The target is a chalcone isomerase domain-containing protein from Rhodoferax: MHTACQTTDGTTLSSSSRITRRSVLAAPLLLLSGVPAQASNLATPFKAPALWPEVAANLPQASWSGSAQLRFFGMAIYQAQLWVGAGFRARDYGQFPLALSLTYQRRVSGQTLAERSLDEMQRQTTLNAAQQADWLSAMQTLFVDVAANDRLTGVHLPEQGARFFLNGRSLGEVADPVFSHRFFGIWLDTTTSHPDLRVALLAAAPA

The starting binder is a nanobody, numbered sequentially along its chain: DVQLQASGGGSVQAGGSLRLSCVASQNISSFLVMGWYRQVPGSQRERVALIFEDDIDYAGSVEGRFTISRDNAKNSIYLQMNNLKPEDSAVYYCRADTNNDYWGQGTQVTVSS

Structure prediction before any mutation:
């Protein structure tokens, strides 16, 4: 969301997203001369991507929710993928386990990741000076530079905090449930600066 | 609130050069993306050049002729425009994104045949 921003003529937000879809089905199976090859769903279903090892290990019974691409001014930055735990509801996202994987399409420094994340978290609520300092320091300690094709995964555990992984390897955790709620709120809170990403990431999740 | 002030436009003959400057009222080191757009009369604004970290993206029509650069100490980005052509005539705008999308005032570039 833009607050008090002044915009000159013809300005358009450059954020965009893409939802990857694949047809599934058909039928090796079937059979079954009397049964159509499409005995499962006849619609072209949304195909979930592969379940990453770090997501499988930290989010049992993970259900696919959606994917989106972050672009700034047309520059592709990352492809995001969201999995959610059982019973998930989007309006209460902070109360359920979930995992968000970002596959970067450009190099981004760990310092930029940390500073931008703090700025985005502050859109959701006012942070006091101690929270700002502690949360920035935690992210600066954990976040490393990412290159194109690196995968950075965060796992939200509502009563524990956030766990982070680079290409499946643990980077560590921030054992602060409030941090974790606000961190994943960057994408999932209704105040997000990228509402089109939020819609796409939550596409298969209940409201 | 961030303000962006663009300058350096003017009139030149085809084949000439100009250098545009955009000065921000605050540190630009926190800006994720900055860049230049242009608007030809009767058209929408089009991207000219963007800078994100050390990645640069140019519109195809200007690649090899224009160079974007950034000087954090002066809170500025620049657009060096070489081998200018009449079709480069436009109002040029600088743009920055942090938590909000900011635009500068335009500066007119006119290239004569």
């Amino acid at each position: 969301m833009h607050t008090a921003c002044q915009t000159t003529d013809g300005t358009t937000l450059s954020s965009s997203s893409r939802i990857t879809r694949r047809s599934v089905l058909a039928a090796p199976l079937l059979l079954l001369s009397g049964v159509p090859a499409q005995a499962s769903n006849l619609a072209t279903p949304f195909k979930a991507p592969a379940l990453w090892p770090e997501v499988a290990a930290n989010l049992p019974q993970a259900s696919w929710s959606g994917s989106a691409q972050l672009r700034f001014f047309g520059m592709a930055i990352y492809q995001a993928q969201l999995w959610v735990g059982a019973g998930f509801r989007a309006r209460d996202y902070g109360q359920f386990p979930l995992a968000l994987s970002l596959t970067y399409q450009r190099r981004v420094s760990g310092q930029t990741l940390a500073e931008r994340s703090l700025d985005e978290m502050q859109r959701q609520t006012t942070l006091n000076a101690a929270q700002q300092a502690d949360w920035l320091s935690a992210m600066q300690t954990l976040f490393v530079d990412v290159a194109a094709n690196d995968r950075l995964t965060g796992v939200h555990l509502p009563e524990q905090g956030a766990r982070f992984f680079l290409n499946g390897r643990s980077l560590g955790e921030v054992a602060d449930p409030v941090f974790s709620h606000r961190f994943f709120g960057i994408w999932l809170d209704t105040t997000t600066s990228h509402p089109d990403l939020r819609v796409a990431l939550l596409a298969a999740a209940p409201a | 609130d961030v303000q962006l002030q663009a300058s350096g436009g003017g009139s030149v003959q085809a084949g000439g050069s100009l250098r545009l400057s955009c000065v921000a009222s605050q540190n630009i080191s926190s800006f994720l993306v900055m860049g230049w757009y242009r608007q030809v009369p009767g058209s929408q604004r089009e991207r000219v050049a963007l800078i994100f970290e050390d990645d640069i993206d140019y519109a195809g029509s200007v690649e090899g002729r224009f160079t974007i650069s950034r000087d954090n100490a002066k809170n500025s980005i620049y657009l060096q425009m070489n081998n200018l052509k009449p079709e480069d005539s436009a109002v040029y705008y600088c743009r920055a994104d942090t938590n909000n999308d900011y635009w500068g005032q335009g500066t007119q570039v006119t290239v004569s045949s």

The site combines a hydrophobic strand-and-loop patch (F72, F73, M75, I77), a largely polar loop (R106 to S109) and the helical residues T112 and R116. At the start, the nanobody's CDR1 lies against target F72, F73 and R116, CDR3 meets F73, and CDR2 spans the patch and the polar loop. All structures and effects on binding described here are computed, not measured.

Introducing D55L in CDR2 is predicted to lower binding sharply. Binder D55 forms a salt bridge with target R106, which leucine cannot do, and the variant has no reliable docking position. The lost charge pairing is a likely cause, and the starting design remains the current lead.

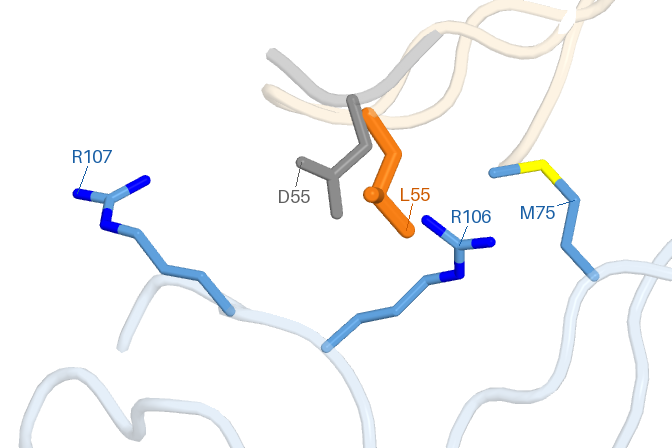
D55L, laid onto the earlier pose near target M75, R106 and R107, with the old side chain gray, the new one orange and target residues blue. These views use one predicted model apiece and draw its polar contacts as dashes; the text follows the consensus of the predictions, so the two can differ.

The affinity of the CDR2 variant L50A is estimated to be higher than that of the current lead. Alanine touches target F73 and M75 as leucine did, but the binder shifts. Its framework residues Y37 and R47 now rest against F73, and R47 also hydrogen bonds to that residue's backbone. The smaller side chain probably lets the framework settle closer. L50A is carried forward.

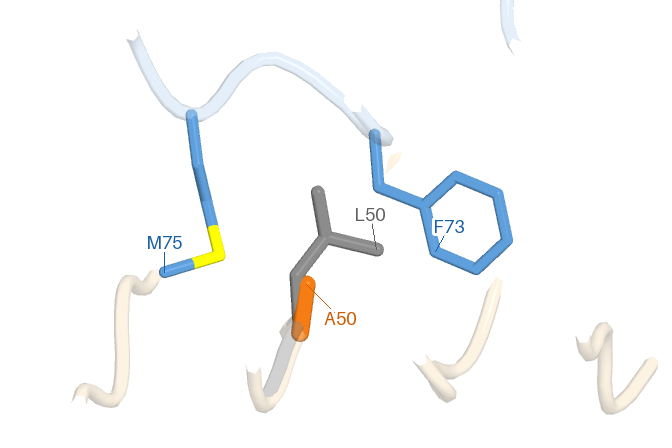
L50A beside target F73 and M75, with the old binder laid onto the new pose.

Consider D55V. Relative to the current lead, predicted affinity is lowered. In a shifted pose, valine keeps the aspartate's contact with target R106 but loses the salt bridge. Together with the leucine result, this suggests that the arginine needs a charged partner more than a hydrophobic neighbor. D55 stays.

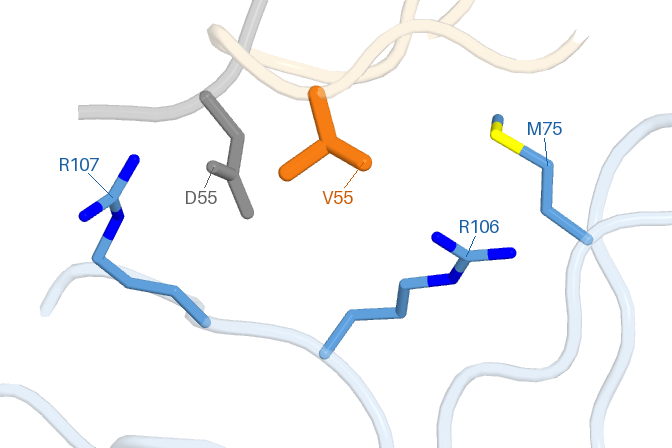
D55V with target M75, R106 and R107.

Introducing R95F in CDR3 is expected to weaken binding greatly. Phenylalanine lies against target F73 just as arginine did, but the binder moves and its A50 loses touch with F73. A rigid ring may fit this space less well than a long, flexible chain, so R95 is kept.

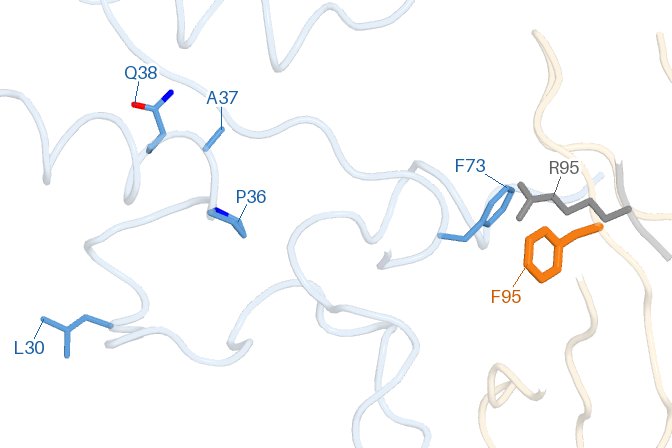
R95F with target F73, L30 and P36 to Q38.

The CDR1 variant G35S has an estimated affinity far below that of the current lead. Binder G35 only grazes target F73, yet with serine no dependable complex emerges. So faint a contact does not explain the loss, though glycine may leave room that even a small side chain would crowd. The edit is dropped.

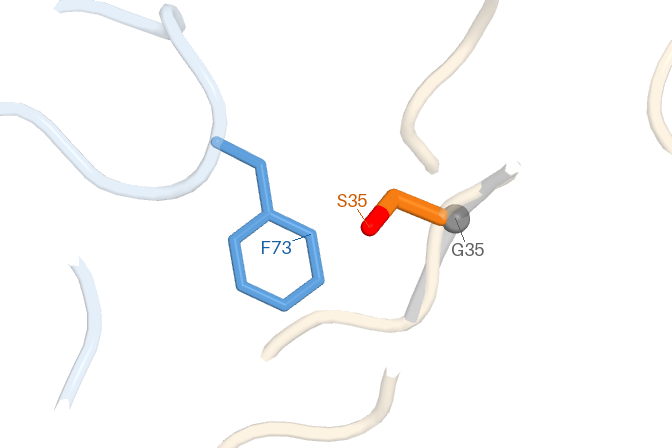
G35S near target F73, laid onto the earlier pose.

Consider D97F in CDR3, which raises predicted affinity. The aspartate contacts target F73 and forms a salt bridge with target R116. Phenylalanine gives up the bridge, keeps F73 and reaches target T3, while the pose shifts and binder R47 stops packing against F73. A larger nonpolar surface beside the aromatic patch apparently outweighs these losses. This design becomes the current lead.

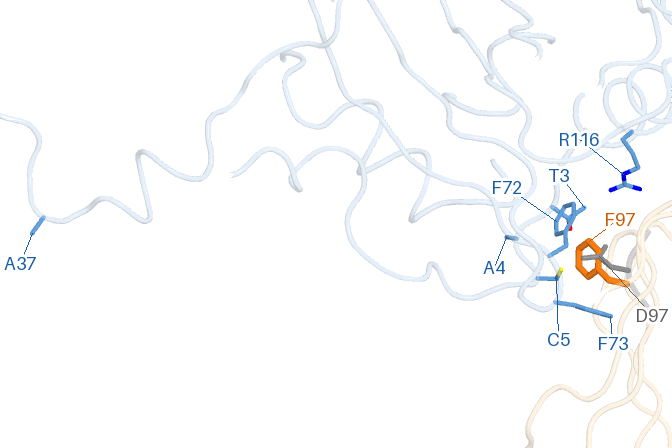
D97F with target T3, A4, C5, A37, F72, F73 and R116.

Introducing D54E in CDR2 is predicted to leave binding about the same. The aspartate's salt bridge with target R107 gives way to a glancing contact from the longer glutamate. That bridge may therefore contribute little. The current lead is unchanged.

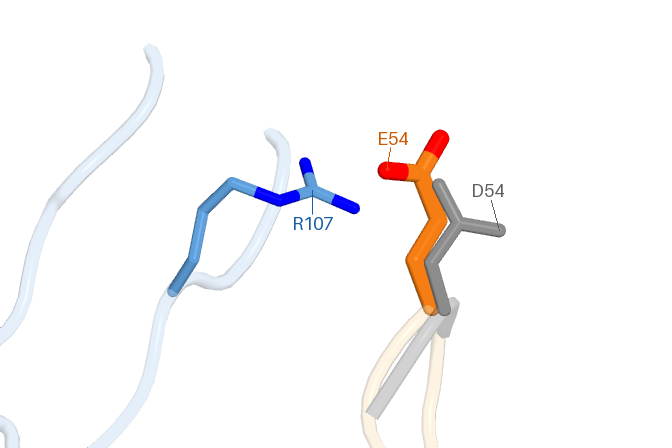
D54E beside target R107, with the old binder laid onto the new pose.

The F97S variant's affinity is estimated to be lower than that of the current lead. Serine still touches target F73 but no longer reaches T3, and in the shifted pose binder T98 loses a backbone hydrogen bond with target R116. Phenylalanine has now outperformed both aspartate and serine, which suggests that hydrophobic bulk suits this position. F97 stays.

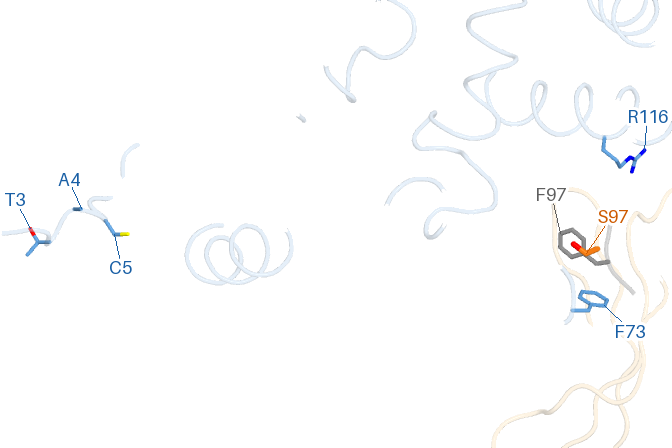
F97S with target T3, A4, C5, F73 and R116.

Consider V33K in CDR1, for which modelled affinity falls steeply. Valine sits against target F72 and F73, whereas the lysine variant cannot be placed with confidence. A long, charged side chain is probably hard to accommodate against these rings, and the edit is discarded.

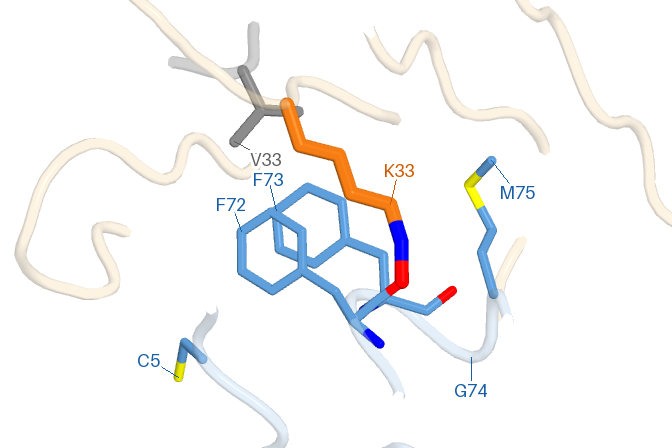
V33K with target C5 and F72 to M75.

Introducing G35L, F52R and N99D together, one in each CDR, is predicted to lower binding drastically, and no trustworthy pose results. In the current lead, G35 skims target F73, F52 nestles among target F72, M75, I77 and V108, and N99 hydrogen bonds to target R116. Crowding at position 35 would agree with the serine result, and arginine at 52 would bring charge into a hydrophobic cluster. The effects cannot be separated, and none of these edits is kept.

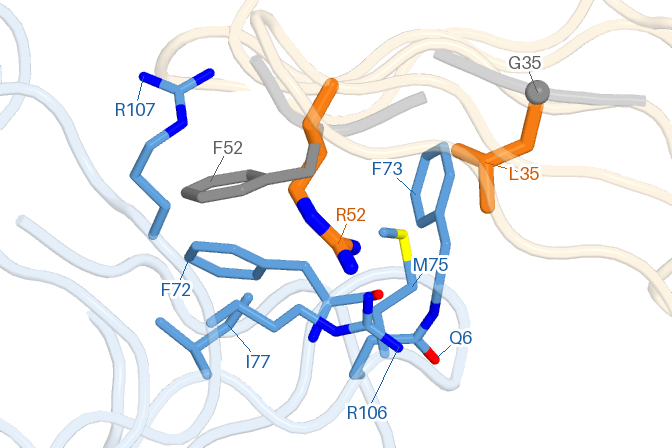
F52R and G35L, laid onto the earlier pose near target Q6, F72, F73, M75, I77, R106 and R107.

The R95Y variant's estimated affinity is much lower than that of the current lead. Tyrosine keeps the contact with target F73, but the binder shifts, its A50 leaves F73 and its T98 loses the backbone hydrogen bond with target R116. Both aromatic replacements thus pull A50 off F73, suggesting that a ring here disturbs how the binder sits. R95 remains.

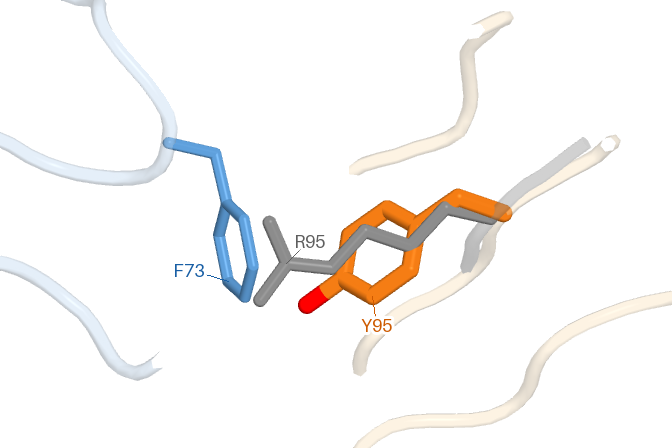
R95Y beside target F73, with the old binder laid onto the new pose.

Consider V33A, D54E and N99K together. Relative to the current lead, predicted affinity is raised. Alanine preserves valine's contacts with target F72 and F73, and this time glutamate keeps the salt bridge with target R107. Lysine trades asparagine's hydrogen bond to target R116 for packing and a salt bridge with the helical target residue D119. As the pose adjusts, binder R47 meets target G74 and binder E53 meets target V108.

The new charge pair is a plausible contributor, and D54E alone made little difference, but neither V33A nor N99K is tested separately. All three edits pass into the current lead.

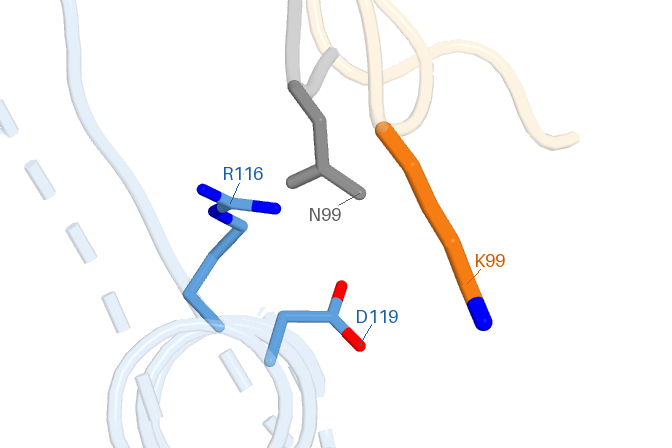
N99K with target R116 and D119.

Introducing D101Y in CDR3 is expected to leave binding essentially intact. Aspartate only brushes target F73, whereas tyrosine lies against both F72 and F73, and a shift brings binder Y37 onto F73 as well. The contacts do not explain why this extra packing brings no gain. The edit is not adopted.

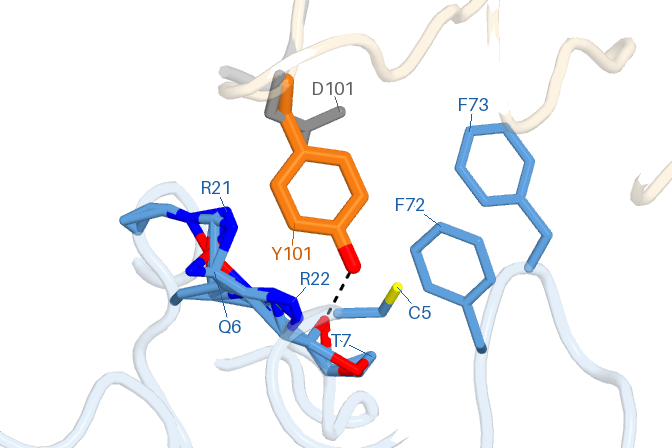
D101Y with target C5 to T7, R21, R22, F72 and F73, the old binder laid onto the new pose.

The affinity of the CDR1 variant M34L is estimated to be close to that of the current lead. Although the pose moves, methionine and leucine both make only marginal contact with target F73, so this conservative swap probably changes little at the interface. M34 stays.

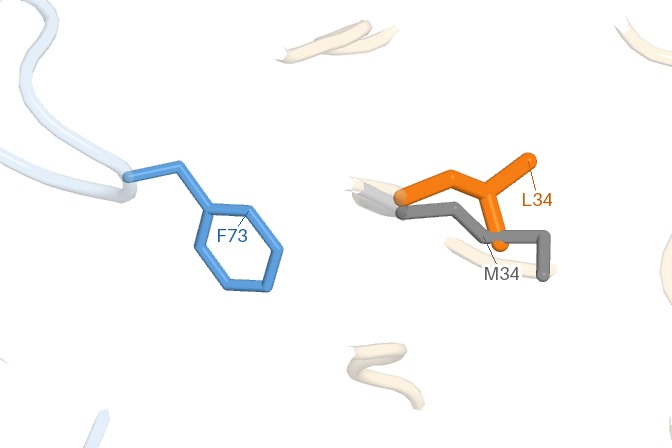
M34L near target F73, with the old binder laid onto the new pose.

Consider M34L, N100G and D101Y together, which leave predicted affinity roughly where it was. L34 remains peripheral to target F73, CDR3 position 100 has no lasting target contact before or after, and Y101 again covers target F72 and F73. With the shift in pose, binder E53 loses its packing against target V108 and T112, and binder K99 its packing against target D119. Gains and losses may cancel, and the current lead stands.

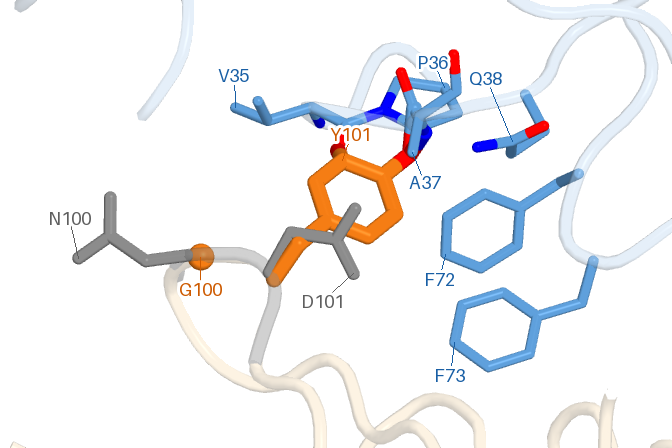
D101Y and N100G with target V35 to Q38, F72 and F73, the old binder laid onto the new pose.

The best design overall carries V33A, L50A, D54E, D97F and N99K. It has a confidently modelled interface and is predicted to bind far better than the start: DVQLQASGGGSVQAGGSLRLSCVASQNISSFLAMGWYRQVPGSQRERVAAIFEEDIDYAGSVEGRFTISRDNAKNSIYLQMNNLKPEDSAVYYCRAFTKNDYWGQGTQVTVSS

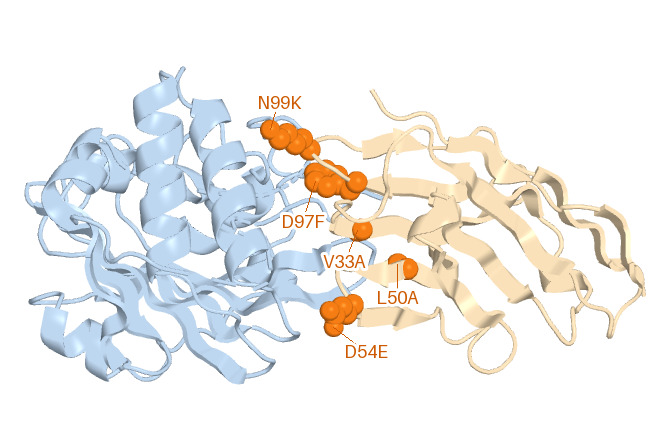
The final complex, with the target pale blue, the binder pale orange and side chains that differ from the start as orange spheres.

The predictions favor a binder that fits closely around target F72 and F73. That means small side chains at binder positions 33 and 50, glycine at 35, arginine at 95 and a large hydrophobic residue at 97, with framework R47 hydrogen bonding to the backbone of F73. Binder L32 rests on target F72 and R116, and F52 covers the hydrophobic cluster of F72, M75, I77 and V108, though neither is varied on its own.

Around this core, the favored design is polar. Binder D55 pairs with target R106, E53 hydrogen bonds to target S109 and T112, and K99 pairs with target D119, while either acid serves at position 54 opposite target R107. The predictions argue against hydrophobic replacements at 55, aromatic rings at 95, lysine at 33, a side chain at 35 and small polar residues at 97. The edits tried at 34, 100 and 101 offer no predicted advantage.